# Side-chain chemistry at the interface of a minibinder with RecX

A protein surface that mixes exposed aromatic rings with charged side chains poses a double problem: a binder must cover the nonpolar groups while leaving the neighbouring charges paired or solvated. The largely helical site studied here, on the regulatory protein RecX from an FCB group bacterium, was of this kind.

Target sequence: MHNPKNIPLEEILNKMRKYCAFQERCVSDVKKKIDKFLVSKNDKIQIINSLTIERYIDEERFAISYCQGKFNTKKWGKQKITNELIKKKISRENIETAINSISKIDYIKSLNNLIDFKIKFIKDKDVFKRNGKLARFLLQRGYEFDIIWNQINKNKIKNE

Starting minibinder sequence: MPDDGLSPEERRRVMERFGKHFMRFMDELERDGGRGTRRELMNAFLAQFFRRNPDLDEAERAFARRILREFFQ

All structures were computed rather than measured, and every effect on binding was a prediction drawn from them.

In the starting model, helix 1 of the 73-residue binder lay across target residues F145, L139 and R136. Helix 2 met target F128, and helix 3 lay against target N131 and W149. Below, positions up to 73 belong to the binder and higher numbers to RecX. Each candidate was built on and compared with the template, the best design up to that point.

## 1. R12K + M26H + R38I

The combination R12K + M26H + R38I ranked lower than the starting design and was not retained. K12 formed a salt bridge with target D146, but I38 traded the bridge to D126 for packing against D126 and F128. H26 still touched R136, yet lost the methionine's contact with G132 and its backbone hydrogen bond to R136. These losses may have outweighed the new ion pair.

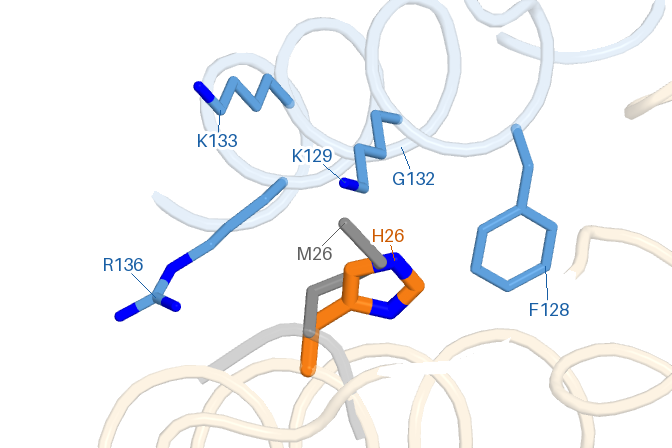
M26H beside target G132, K133 and R136, with the old side chain in gray, the new one in orange and target residues in blue. Dashes in these pictures mark polar contacts in a single prediction; only those that persist from model to model count as bonds in the text.

## 2. F18W + F71A

F18W + F71A was predicted to be severely damaging and was discarded. In the template, F18 rested on target F145, while F71 fitted among N131, A135, W149 and I152. The candidate could not be placed reliably on RecX. Alanine plausibly left a cavity, although crowding by the larger tryptophan could also have contributed.

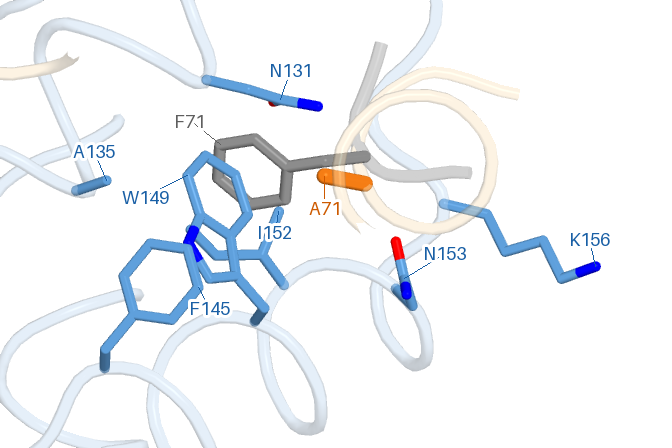
F71A among target N131, A135, W149 and I152.

## 3. R12Y + R38Y

R12Y + R38Y was expected to reduce affinity, so the template stood. R12 had only grazed target D146, and Y12 found no lasting partner. Y38 lay against F128 but gave up the salt bridge to D126, and binder M26 lost its hold on R136. As with isoleucine, an uncharged residue at position 38 may have been a poor match for the nearby aspartate.

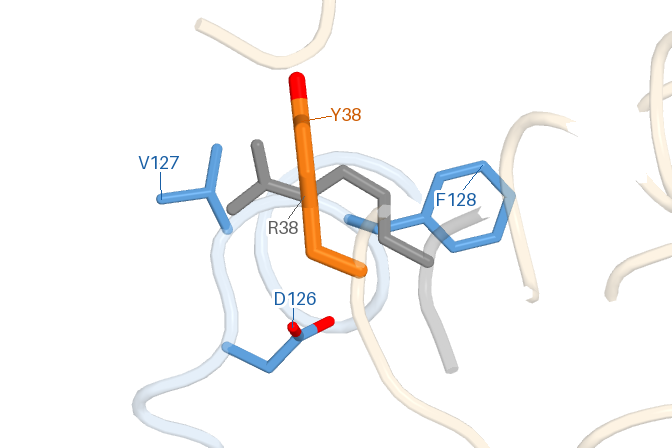
R38Y beside target D126, V127 and F128.

## 4. D27E + I67L + F72Y

Predicted binding was reduced by D27E + I67L + F72Y, which was not carried forward. L67 added a backbone hydrogen bond to target W149, and Y72 bonded to the backbone of F128. However, E27 touched R136 without forming the aspartate's salt bridge. Binder M26 and E70 also lost backbone hydrogen bonds, and F71 left target A135. Even conservative substitutions apparently disturbed the wider fit.

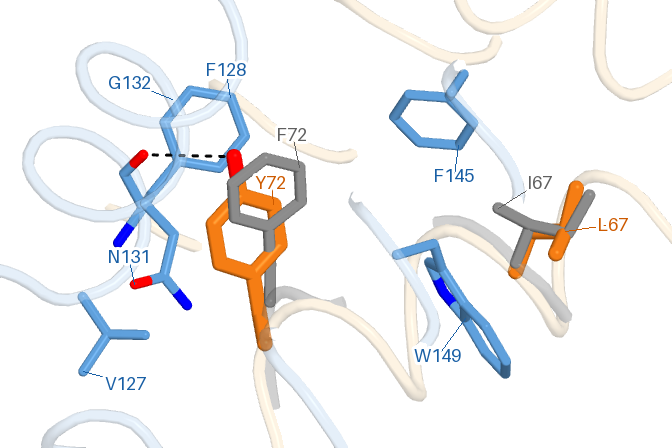
F72Y and I67L with target V127, F128, N131 and W149.

## 5. E30Q + F72Y

E30Q + F72Y was predicted to diminish binding and was set aside. E30 had touched target K133 and paired with R136, whereas neutral Q30 only brushed R136. Y72 kept V127 and F128 but lost N131. The missing charge offered one explanation, but tyrosine at position 72 had now appeared in two lower-ranked candidates and remained suspect too.

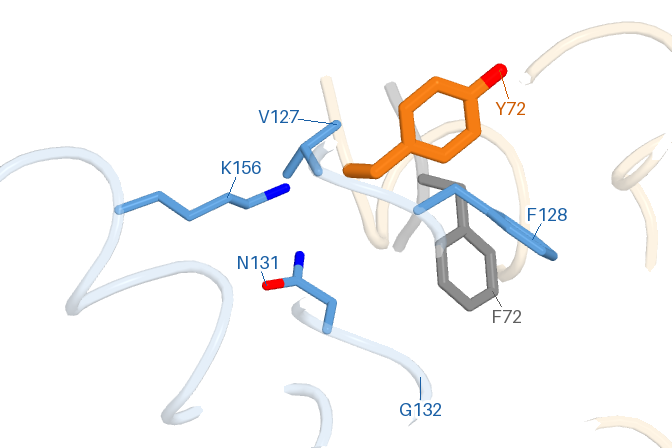
F72Y beside target V127, F128 and N131.

## 6. E16D + E70Q

E16D + E70Q left predicted binding essentially unchanged, and the template was kept. Position 16 went from no stable contact to a marginal one with target Q79. Q70 preserved both the packing against W149 and the backbone hydrogen bond to K156, suggesting that the glutamate's charge was dispensable.

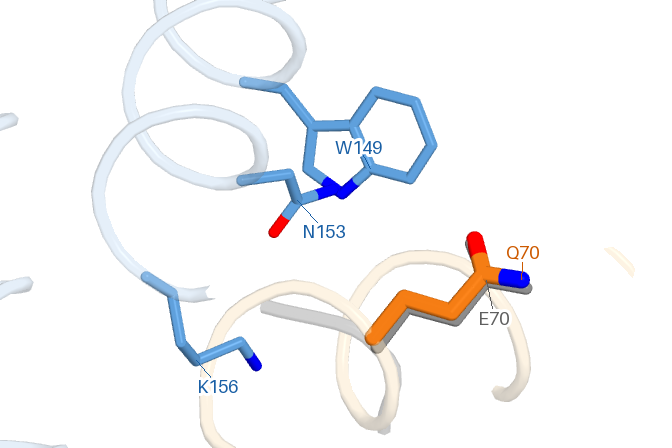
E70Q with target W149, N153 and K156.

## 7. M23R + M26R + F71V

The candidate carrying M23R + M26R + F71V ranked far lower and was dropped. Its binding mode was too uncertain for contacts to be assigned. The methionines had covered target G132, R136, L139 and Q140, so arginines would have brought positive charge to an already basic patch. Short, branched valine was also unlikely to fill the space vacated by F71. Either effect could have dominated.

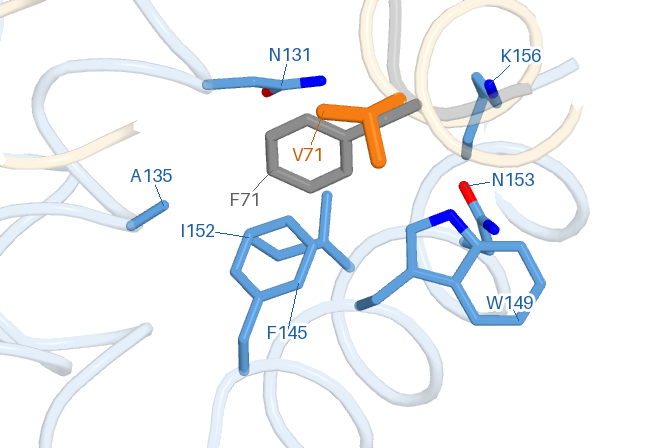
F71V, with the variant laid onto the template's pose, among target N131, A135, W149 and I152.

## 8. E16K + E70W

E16K + E70W was predicted to be damaging, leaving the template in place. Like glutamate, K16 made no persistent contact. W70 still lay against target W149, but the backbone hydrogen bond to K156 disappeared, as did that between binder M26 and target R136. The bulky indole may have displaced the end of helix 3.

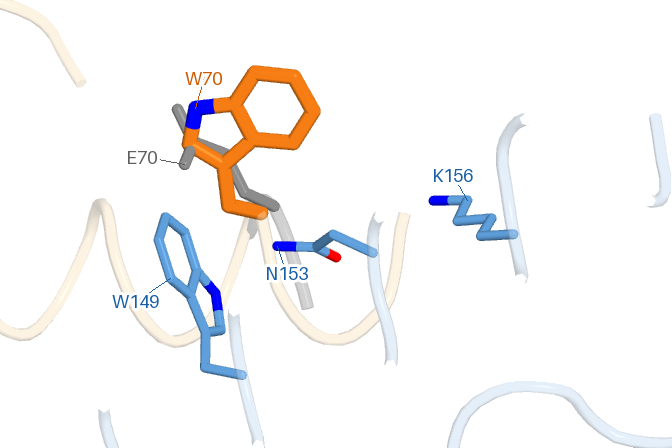
E70W beside target W149, N153 and K156.

## 9. M15F + F71M

M15F + F71M was expected to enhance affinity and became the template. F15 retained the contacts with target F145, D146 and W149, now presenting a ring to the two aromatics. M71 kept the backbone hydrogen bond to N131 and the packing against W149 and I152, and reached F145 rather than A135. Binder F22 also gained F145, although M26 lost its hydrogen bond to R136. Closer nonpolar packing was a plausible cause, but neither substitution was tested alone.

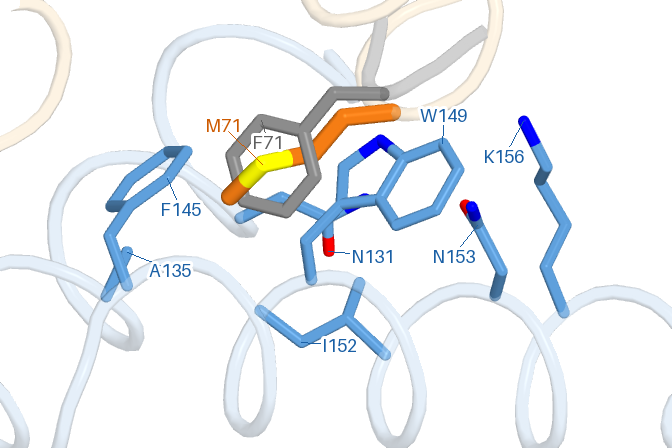
F71M among target N131, F145, W149 and I152.

## 10. E70V + M71L

With E70V + M71L, predicted binding was reduced, so E70 and M71 stayed. V70 touched target W149 and N153 but lost the backbone hydrogen bond to K156. L71 held W149 and I152 without reaching F145. Leucine's shorter reach and valine's weak helix preference were both possible causes.

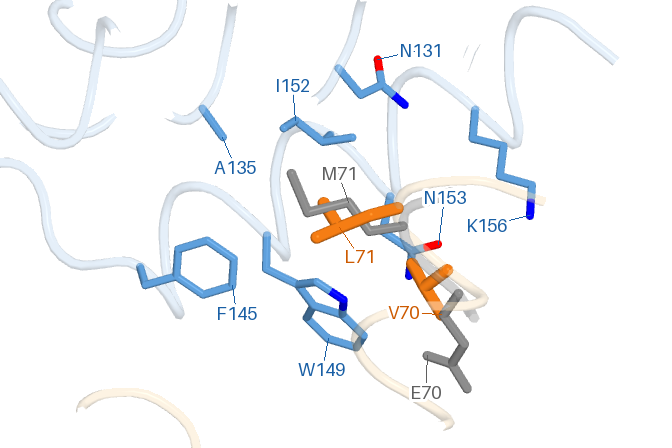
M71L and E70V with target F145, W149, I152, N153 and K156.

## 11. E9A + M23V + L41H

E9A + M23V + L41H was predicted to be advantageous, and all three substitutions entered the template. Position 9 had no steady partner before or after. V23 kept target R136 and L139 while releasing Q140, and H41 lay against F128 as leucine had. Binder F22 shifted from F145 to F128, M26 also reached F128, and I67 gained F145. The substituted positions explained little by themselves, so the benefit may have come from this repacking.

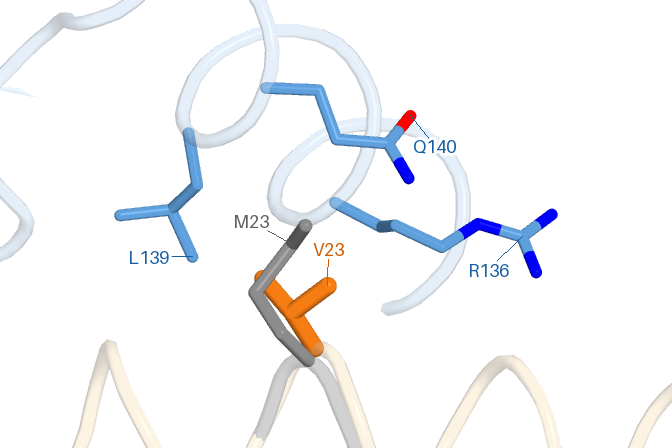
M23V beside target R136, L139 and Q140.

## 12. R12K + D57S

R12K + D57S was predicted to be tolerated, without a gain, and was not adopted. K12 only skimmed target D146, while R12, D57 and S57 had no stable contact with RecX. The outcome was consistent with both positions lying outside the core of the interface.

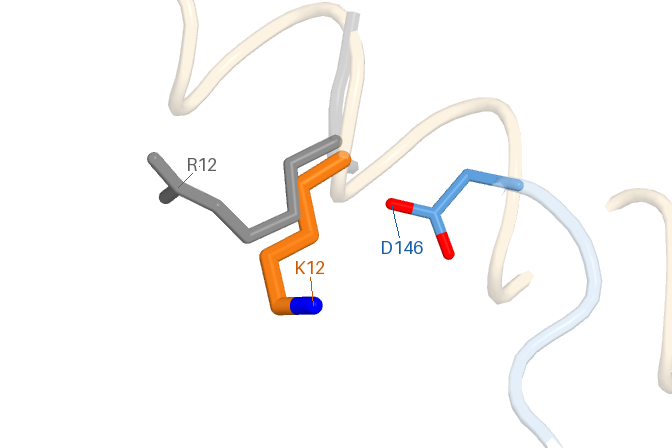
R12K near target D146.

## 13. L56F + Q73S

L56F + Q73S ranked level with the template, which was retained. Loop position 56 engaged the target with neither side chain. At the C terminus, Q73 had made glancing contact with target V127 and K156, and S73 with V127 alone, so little was gained or lost.

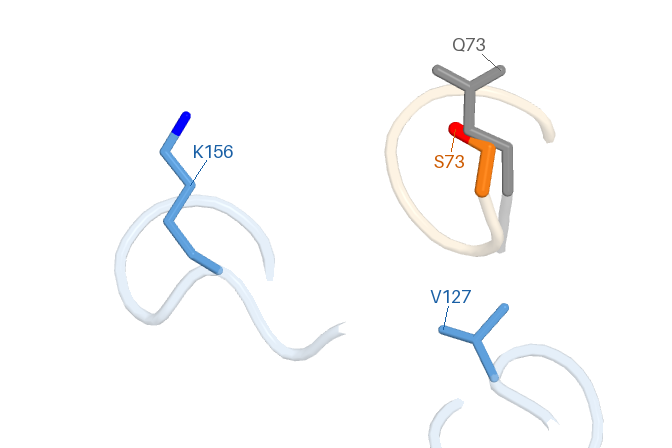
Q73S near target V127 and K156.

## 14. F22L + Q73S

F22L + Q73S was predicted to boost binding and supplied the next template. Whereas F22 had touched target F128 and G132, L22 settled against F145, and S73 formed a backbone hydrogen bond to K156. Binder M1 reached W149, F45 reached F128, and M26 moved from F128 to K129. The neutral result for Q73S alongside L56F hinted at a role for leucine, but serine made its hydrogen bond only in the present pairing, so the two may have cooperated.

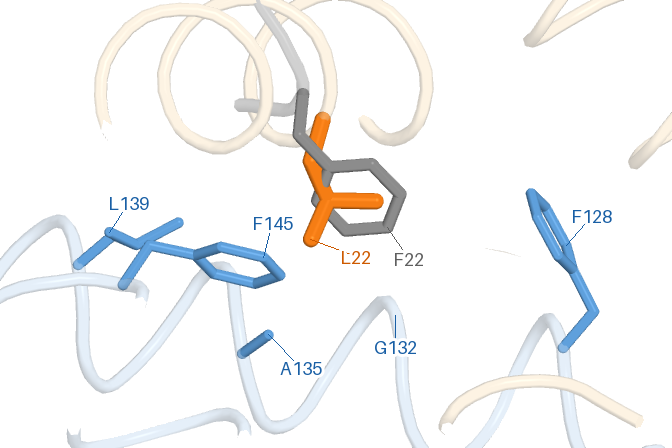
F22L among target F128, G132, A135, L139 and F145.

## 15. E30D + E70L + S73L

Predicted binding was about the same after E30D + E70L + S73L, and the template did not change. D30 maintained the salt bridge to target R136, L70 still covered W149, and both leucines kept the backbone hydrogen bonds to K156. The substitutions were presumably tolerated because these interactions survived.

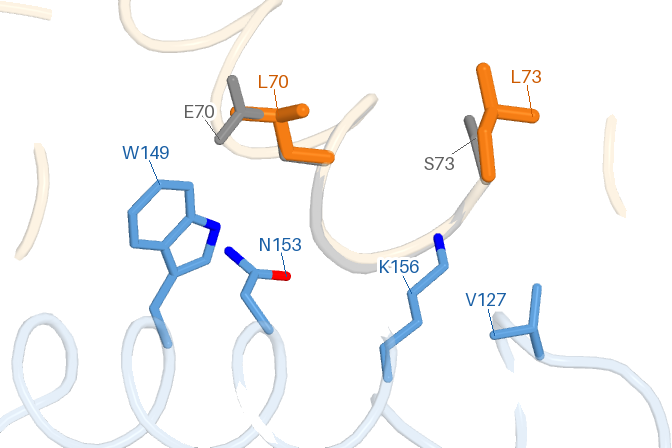
E70L and S73L with target V127, W149, N153 and K156.

## 16. F15R + F18M + M42R

F15R + F18M + M42R was expected to reduce affinity and was rejected. R15 touched target F145 and D146 but lost W149, M18 stayed on F145, and R42 scarcely reached F128, where methionine had packed. Binder L22 also slipped from F145 to A135. Charged side chains probably covered the aromatic patches less well, although an effect of F18M could not be excluded.

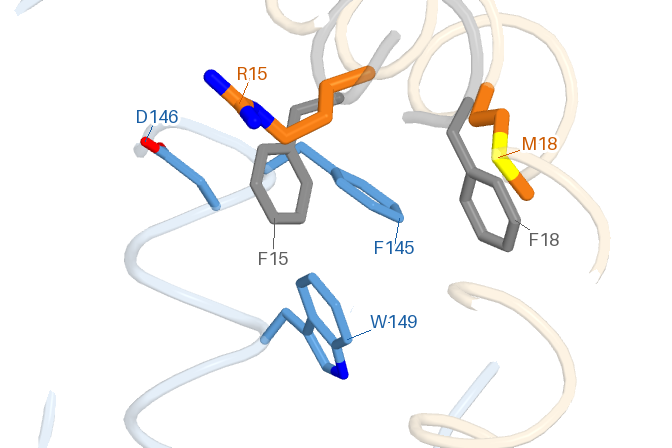
F15R and F18M beside target F145, D146 and W149.

## The final design and what the site favored

Candidate 14 was the best overall and ranked far higher than the starting design. It carried E9A + M15F + F22L + V23 in place of M23 + L41H + F71M + Q73S, and its interface was modelled with confidence.

Final sequence: MPDDGLSPAERRRVFERFGKHLVRFMDELERDGGRGTRREHMNAFLAQFFRRNPDLDEAERAFARRILREMFS

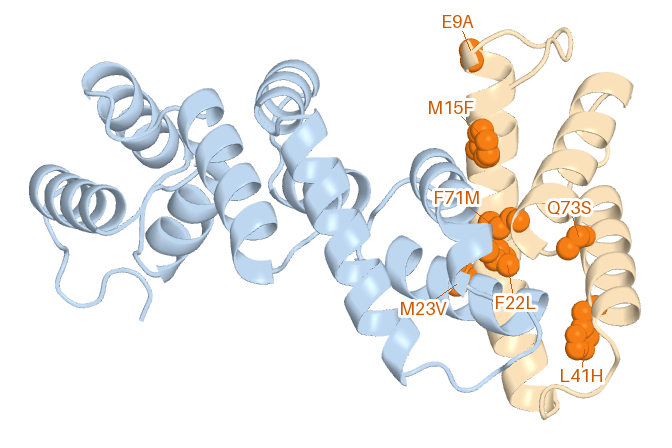
The final complex, with RecX in pale blue, the binder in pale orange and side chains that differ from the start as orange spheres.

The predictions favored largely nonpolar coverage of two aromatic patches on RecX. Binder F15, F18, L22, I67 and M71 surrounded the patch formed by target F145 and W149, with position 71 apparently needing a large hydrophobic side chain such as methionine or phenylalanine. Binder F25, L29, M42, F45 and F72 enclosed target F128, where H41 was also accommodated. Between the patches, V23 and M26 packed along target R136, while acidic residues at positions 27 and 30 paired with its charge. Arginine was preferred at position 38, beside target D126. At position 70, keeping the backbone hydrogen bond to target K156 seemed more important than charge.

Because substitutions were always combined, the features to avoid remained inferences. The models disfavored candidates with short or branched aliphatic residues at position 71, arginine at packing positions 15, 23, 26 or 42, tyrosine at 72, tryptophan or valine at 70, or no charge at 30 or 38. Overall, they favored a binder that buried the target's rings while keeping complementary charges beside target R136 and D126.